# A Helical Minibinder Against a Rhizobium/Agrobacterium Cupin

An isoleucine stands out on a loop of this cupin from the Rhizobium/Agrobacterium group, a branched hydrocarbon side chain on a face otherwise rich in aspartates. The starting binder, a helical protein of 65 residues, lays its first two helices across that face. Nothing here has been assayed: the structures and every effect on binding are a model's predictions.

Target sequence: MTADLKTVQLPIANNPGYDALQIVMLDSSNVSTHTVGASASTHVCHPSTDIVEIHVGGDTGILIGNGSVSTDAQMLDLPPGVHFYGLPDGLKTLVWKAIADDTVVKILEVR

Starting binder sequence: SEEVRREIDELIEEMARIVTYLIKEGEEELAEIARSAIRALKEARESEDPEVIQAIRAIIRRLSQ

Predicted starting complex, target first:
């Protein structure tokens, strides 16, 4: 039997891991800070980035999608807080915009 | 008071969901009205003014039609 019965599953990413708390290593050189405004903008992750840890600040959140998003209706709303996503090969671009006020977002890229 | 701040925080969250809906429907003018309400709530949170709460609930009702 594995050591722990508790797991954190990433429902959007096909992450098969059973020990989710150990899937993200903090490396400050892989952290970036962005001010996300009402106009859509992009962040291109490193090609080797497999997981992103996204810290959404402020009060109102952001809309986020990948580089294939063509309409706002396809974007996912991320409330303030910490969010995790897996990035498939070849889809390493994030597209985002603030729901209301400019929103500070910090990203840790896990490679 | 803490209850006034908590109620204002809850209204900000609700209004942010309304802005999200309006953006996705392409209702940009209504989305901007809802954003202005969020700014008013943030100012009321700093002053702890409970009278703004009733005004914002009326706006939410109008935008939810």
């Amino acid at each position: 039997m594995t050591a722990d019965l508790k797991t954190v599953q990433l429902p959007i990413a096909n992450n098969p891991g059973y020990d989710a708390l150990q899937i993200v290593m903090l490396d400050s050189s892989n952290v970036s800070t962005h001010t996300v405004g009402a106009s859509a903008s992009t962040h291109v992750c490193h090609p080797s980035t497999d997981i992103v840890e996204i810290h959404v600040g402020g009060d109102t959140g952001i809309l986020i999608g990948n580089g294939s998003v063509s309409t706002d209706a396809q974007m996912l709303d991320l409330p303030p807080g910490v969010h995790f996503y897996g990035l498939p090969d070849g889809l390493k671009t994030l597209v985002w915009k603030a729901i209301a006020d400019d929103t500070v977002v910090k990203i840790l890229e896990v490679r | 008071s803490e209850e006034v701040r908590r109620e204002i925080d809850e209204l900000i969250e609700e209004m942010a969901r309304i802005v999200t809906y309006l953006i996705k429907e392409g209702e940009e003018e209504l989305a901007e009205i809802a954003r202005s309400a969020i700014r008013a709530l943030k100012e009321a949170r700093e002053s702890e003014d409970p009278e703004v709460i009733q005004a914002i609930r009326a706006i939410i009702r109008r935008l939810s039609q």

From helix 1 of the binder, A16 rests on target T60, V19 on the loop isoleucine I99, T20 on D77, and I23 on L63 and D72. Binder K24 touches target A73 and hydrogen-bonds to the backbone of M75. From helix 2, R35 hydrogen-bonds to the backbone of target I99 and lies against A100, I38 meets T60, and K42 and R45 form salt bridges with D59, K42 also reaching D101.

Each mutant is made from, and compared with, the working design, meaning the best one so far. All mutations are in the binder.

## T20A

T20A is expected to improve binding greatly. Threonine in helix 1 touches target D77, whereas alanine touches both D77 and I99. Binder R17 also joins the interface, forming a salt bridge with D77 and a hydrogen bond to the T60 backbone. The smaller, helix-favoring residue probably lets the helix settle more snugly against the target. T20A enters the working design.

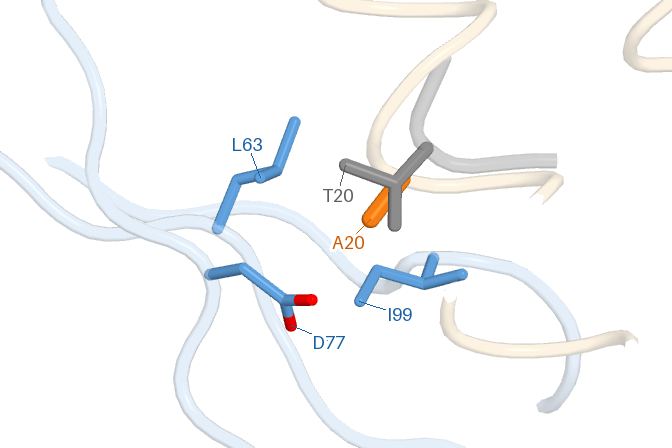
T20A beside target L63, D77 and I99, with the old side chain in gray, the new one in orange and target residues in blue. These views use one predicted model apiece and draw its polar contacts as dashes; the description keeps to bonds found in a majority of the models.

## I23K

For I23K, the model expects binding to fall sharply. In the working design, this helix 1 isoleucine lies against target L63, D72 and I99, but the lysine mutant has no reliable placement. Although D72 offers an opposite charge, burying an ammonium group beside leucine and isoleucine plausibly costs more than it returns. I23 stays.

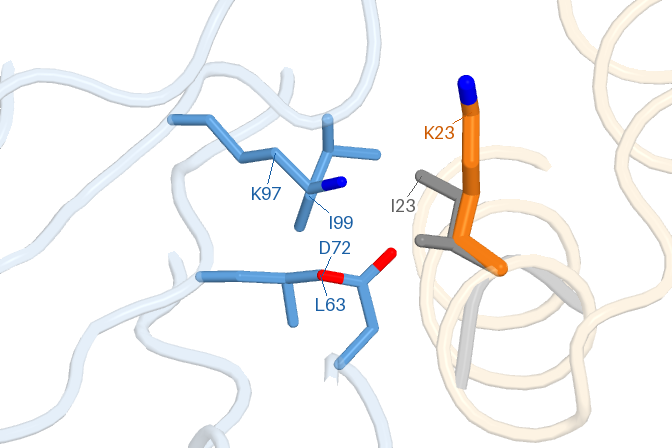
I23K, superposed on the working design's pose, near target L63, D72, K97 and I99.

## I18V and I23L

There is reason to expect that I18V with I23L makes binding weaker. Position 18 of helix 1 has no lasting target contact with either residue. Leucine at 23 keeps target L63 but loses D72 and I99. Binder R17 lets go of D77 and P79, while K24 gains a salt bridge to D77. Shape may matter at 23 as well as hydrophobicity, though I18V could contribute. Neither mutation is kept.

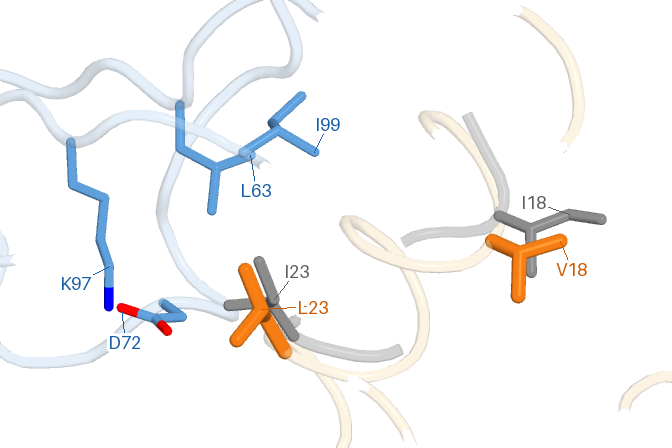
I23L and I18V, with target L63, D72, K97 and I99.

## I23Q and K42D

In this binder, I23Q with K42D is predicted to reduce binding severely, and no dependable complex emerges. Glutamine brings a polar amide to the nonpolar contact with target L63 and I99. Aspartate replaces a helix 2 lysine paired with D59 and D101, setting acid against acid. Either could be responsible, and both are discarded.

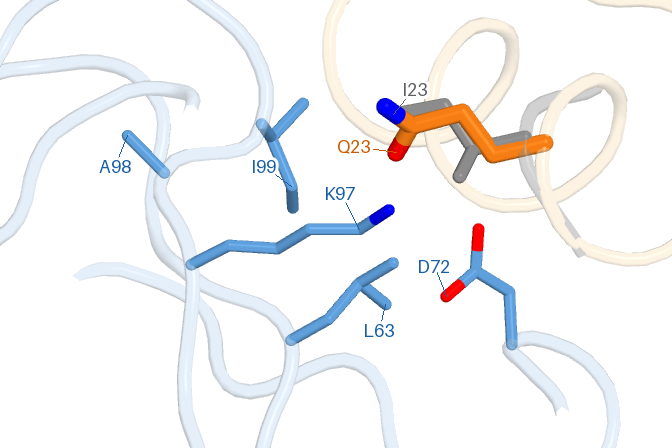
I23Q, superposed on the working design's pose, near target L63, D72, K97, A98 and I99.

## A20E and K42Q

A20E with K42Q greatly weakens predicted binding to the target, leaving the binder's position uncertain. Glutamate would put bulk and negative charge where alanine fits against target D77 and I99. Neutral glutamine cannot reproduce the salt bridges from K42 to D59 and D101. Both changes plausibly suit this acidic surface poorly, and the working design stands.

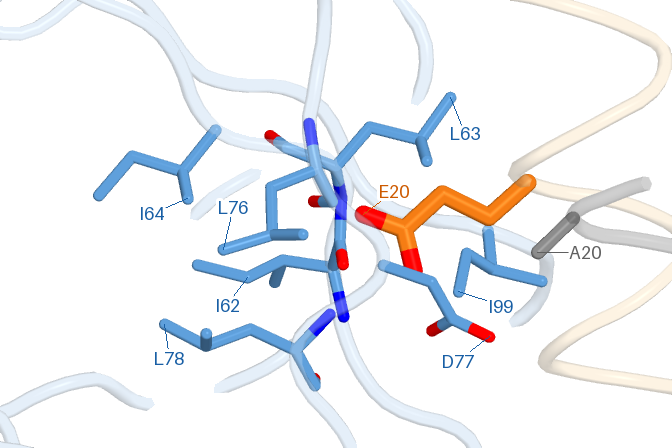
A20E, superposed on the working design's pose, with target residues including L63, D77 and I99.

## I23M and E27K

I23M with E27K is expected to improve binding. Methionine retains target L63 and I99 and trades D72 for K97. Its flexible, unbranched chain may fit between these side chains while keeping the contact nonpolar. Position 27, in the loop after helix 1, has no stable contact before or after, although the charge reversal could suit an acidic target at a distance. The credit cannot be divided, and both mutations are carried forward.

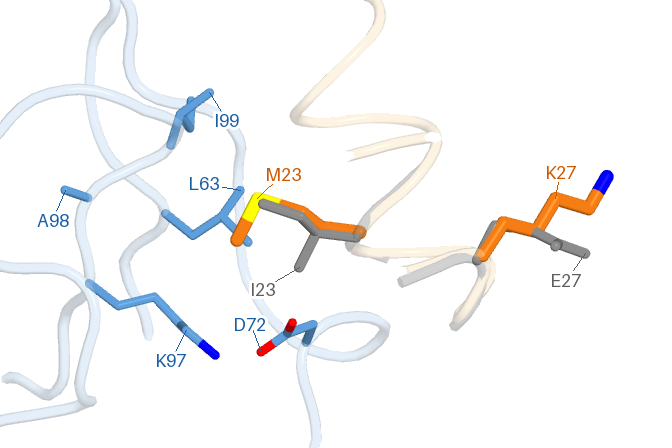
I23M and E27K, with target L63, D72, K97, A98 and I99.

## K42L and R45M

For K42L with R45M, the model expects binding to fall steeply and finds no convincing pose. These helix 2 positions supply the salt bridges to target D59 and D101. Leucine and methionine offer hydrocarbon surface but no charge, which would leave the carboxylates without partners. The basic pair is retained.

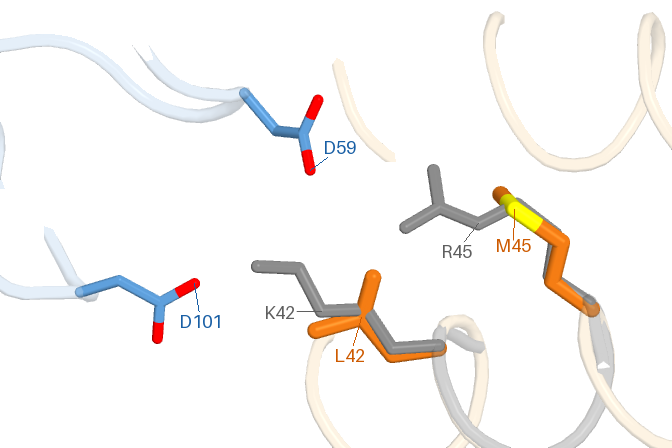
K42L and R45M, superposed on the working design's pose, opposite target D59 and D101.

## K24I and R35V

There is reason to expect that K24I with R35V makes binding much weaker. K24 now lies along target L63, D72 and A73 and hydrogen-bonds to the M75 backbone, while R35 does the same to the I99 backbone. Short, branched hydrocarbons can donate neither bond, which may be why the mutant cannot be placed with confidence. Both mutations are dropped.

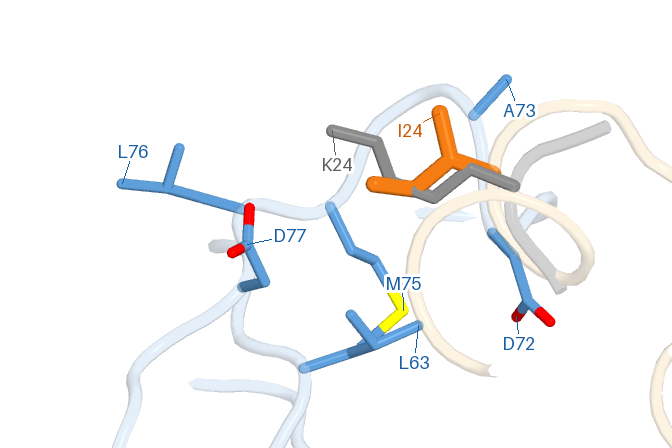
K24I among target L63, D72, A73, M75, L76 and D77.

## A16L and V19A

In this binder, A16L with V19A is predicted to reduce binding substantially. Leucine still meets target T60, but alanine at 19 only grazes I99. Binder A20 loses D77, I38 loses T60, and K42 no longer packs against D59, although K24 gains a salt bridge to D77. Extra bulk at one point of helix 1 and a gap at the next may unseat both helices. Neither mutation is adopted.

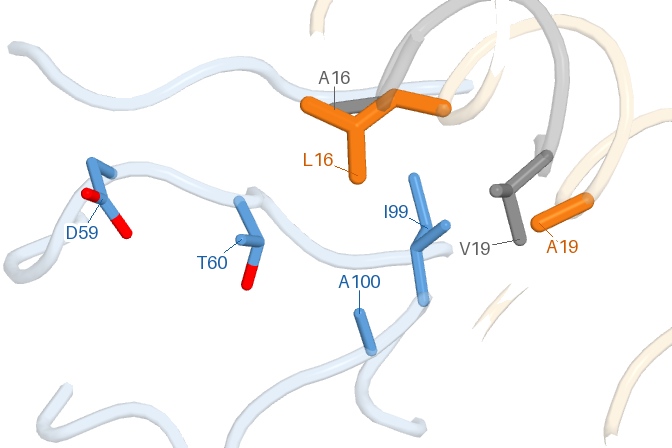
A16L and V19A against target D59, T60, I99 and A100.

## K24Q and R35D

K24Q with R35D strongly weakens computed binding to the target, and the model settles on no trustworthy arrangement. Glutamine can donate a hydrogen bond but may be too short to follow lysine to the target M75 backbone. Aspartate cannot replace arginine as a donor to I99, and it adds negative charge. Polarity alone seems insufficient for this pair, so K24 and R35 remain.

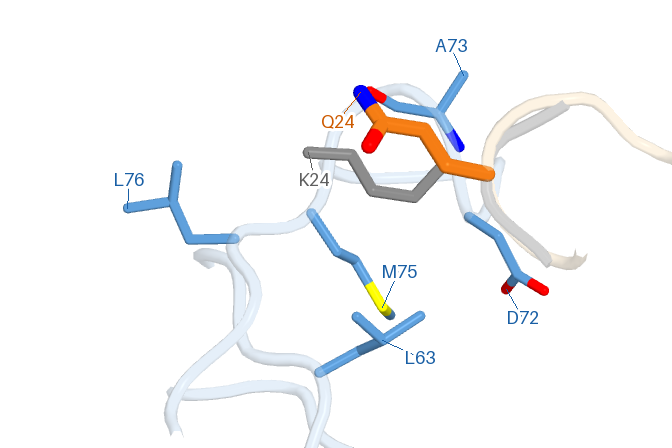
K24Q, superposed on the working design's pose, near target L63, D72, A73, M75 and L76.

## I12L and A20I

I12L with A20I is expected to weaken binding. In helix 1, I12 only brushes target D59 and T60, and leucine makes no consistent contact. Isoleucine at 20 touches D77 and I99, just as alanine does, so the contacts explain little. Like the original threonine, it branches close to the backbone and may crowd a tight spot, though I12L could share the blame. Both are set aside.

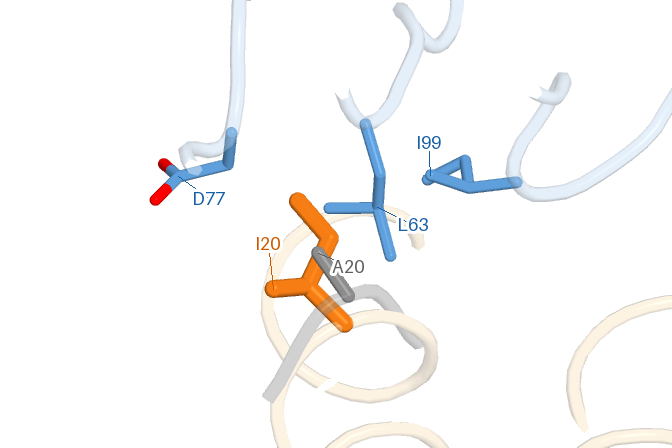
A20I beside target L63, D77 and I99.

## I12D and K42R

For I12D with K42R, the model expects binding to fall a long way, with no well-defined complex. Aspartate at 12 brings negative charge near target D59 and removes a hydrophobic residue that may support the binder's fold. Arginine preserves the charge facing D59 and D101 but alters its geometry. The pair is rejected without showing whether K42R alone would be tolerated.

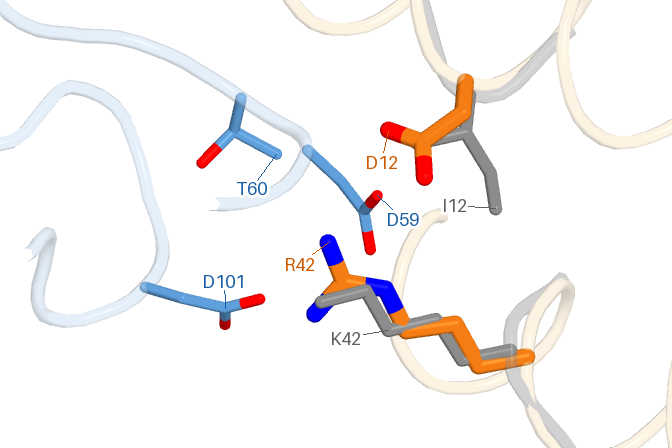
K42R and I12D, superposed on the working design's pose, near target D59, T60 and D101.

## V19P and R35A

There is reason to expect that V19P with R35A makes binding far weaker. Both original residues hold target I99, valine by packing and arginine through a backbone hydrogen bond. Proline is likely to distort helix 1, and alanine has no side-chain donor. The mutant lacks a credible pose and is not kept.

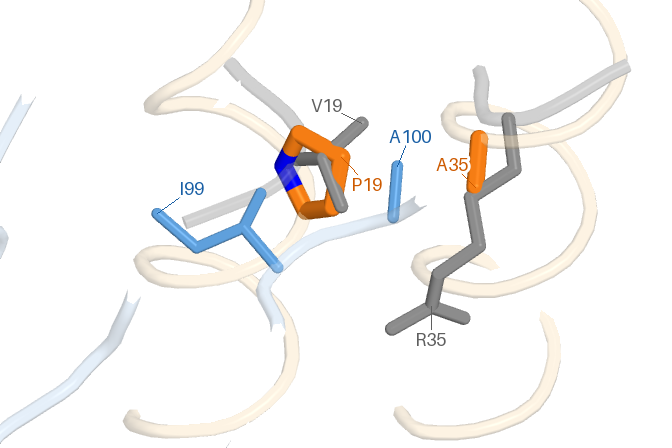
R35A and V19P, superposed on the working design's pose, beside target I99 and A100.

## E10G and E51S

In this binder, E10G with E51S is predicted to boost binding. Neither position, in helices 1 and 3 respectively, makes lasting contact with the target before or after, so direct interactions do not explain the gain. Shedding two negative charges may ease the approach to an acidic surface, even though glycine usually destabilizes a helix. Both mutations join the working design.

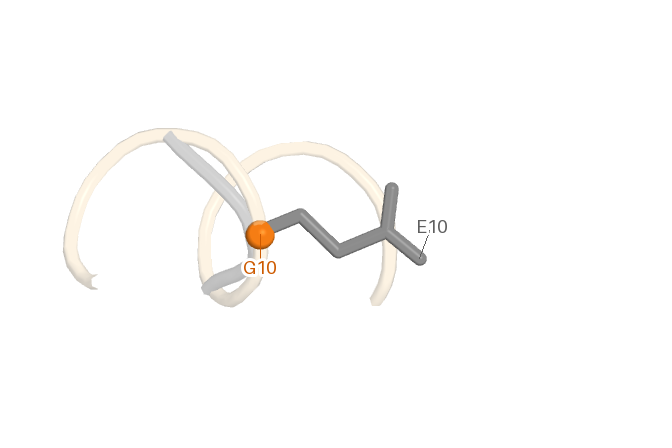
E10G, with no target residue close enough to be drawn.

## R6M and R39K

R6M with R39K leaves predicted binding to the target essentially unchanged. These positions in helices 1 and 2 have no steady target partner in either form. The mutant loses a positive charge at no evident cost, so net charge is probably an incomplete guide. The working design is kept.

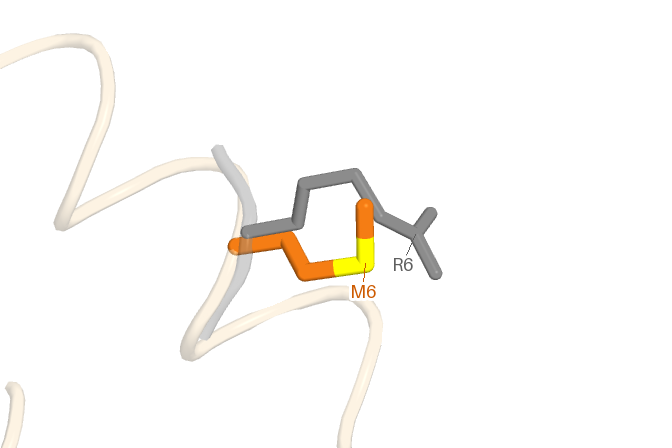
R6M, with no target residue near enough to be shown.

## R35K and S36Q

R35K with S36Q is expected to weaken binding. Lysine still lies against target A100 but loses the hydrogen bond to the I99 backbone, perhaps because it is shorter than arginine. Its helix 2 neighbor at 36 stays out of the interface as either serine or glutamine. Neither mutation is carried forward.

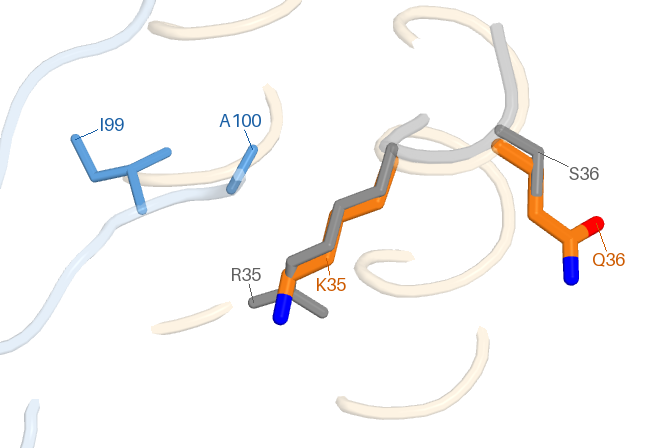
R35K and S36Q, with target I99 and A100.

## E29A and R35K

For E29A with R35K, the model expects binding to fall heavily. Lysine again keeps target A100 and misses the I99 backbone. Position 29, early in helix 2, has no stable target contact with either residue, so the contacts do not explain why this loss exceeds the previous one. Both mutations are discarded.

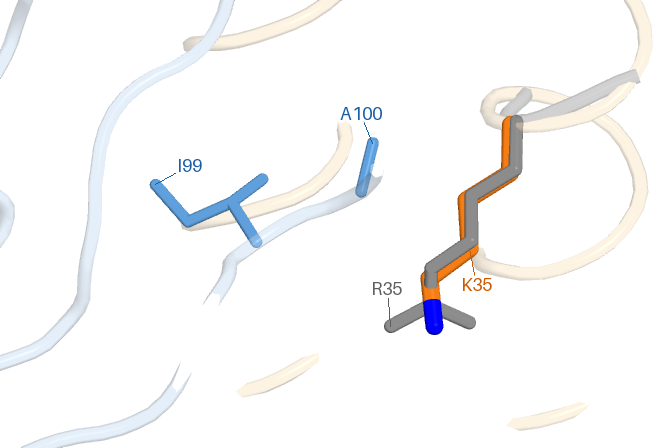
R35K next to target I99 and A100.

## R17L and R45H

There is reason to expect that R17L with R45H makes binding much weaker. Leucine gives up the salt bridge to target D77, the hydrogen bond to the T60 backbone and the packing against D77 and P79. Histidine, shorter than arginine and mostly neutral, loses the salt bridge to D59. Binder K24 picks up D77 while leaving L63, which apparently cannot compensate. Both arginines stay.

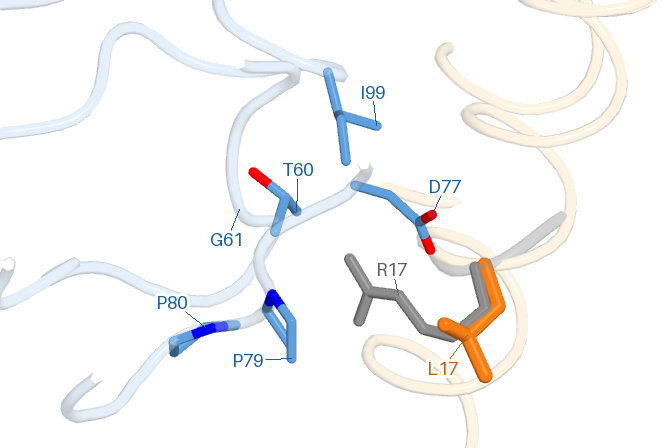
R17L near target T60, G61, D77, P79, P80 and I99.

## R35K

In this binder, R35K alone is predicted to reduce binding. Lysine loses the hydrogen bond to the target I99 backbone and only skims I99 and A100. Because the charge is unchanged, the loss points to arginine's reach and its flat guanidinium group, which offers several hydrogen-bond donors. R35 is retained.

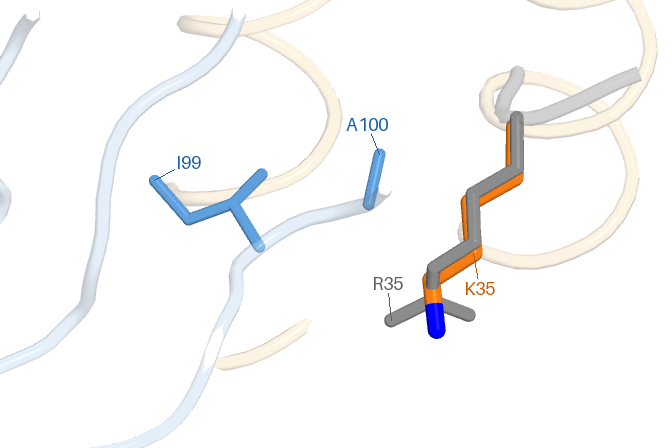
R35K alongside target I99 and A100.

## The resulting design

The best design carries E10G, T20A, I23M, E27K and E51S. Its modelled interface is confident, and its predicted binding is far better than that of the start.

Final binder sequence: SEEVRREIDGLIEEMARIVAYLMKEGKEELAEIARSAIRALKEARESEDPSVIQAIRAIIRRLSQ

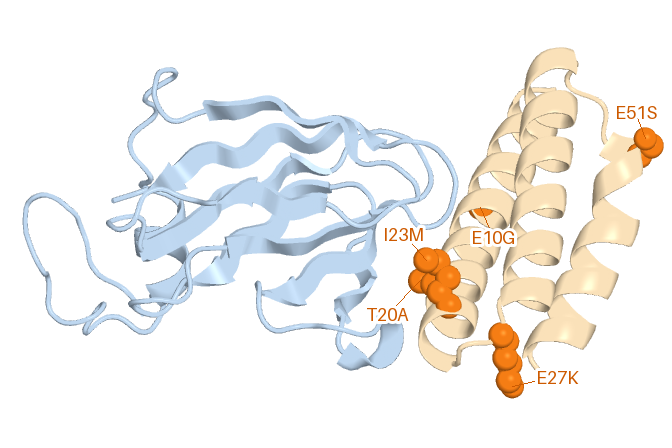
The whole final complex, with the target in pale blue, the binder in pale orange and side chains that differ from the start as orange spheres.

## What this target wants from a binder

The predictions favor a close-fitting nonpolar center on binder helix 1. Alanine at 20, against target D77 and I99, is the clearest preference. Methionine suits 23, between target L63, K97 and I99, though its gain is shared with E27K. The favored design also keeps binder V19 on target I99, and A16 and I38 on T60.

Around this center, the predictions favor long, basic side chains. Binder R17 pairs with target D77, K42 with D59 and D101, and R45 with D59, while K24 and R35 hydrogen-bond to the backbone at M75 and I99. At 35, arginine is preferred even to lysine. The evidence for the other basic positions comes from double mutants and is less specific. Fewer acidic residues outside the interface may also help.

The predictions disfavor lysine at 23, bulk at 20, and loss of the salt bridges and backbone hydrogen bonds around the rim. Less certainly, they argue against acids facing the target's aspartates, a larger residue at 16 combined with a smaller one at 19, and proline within helix 1.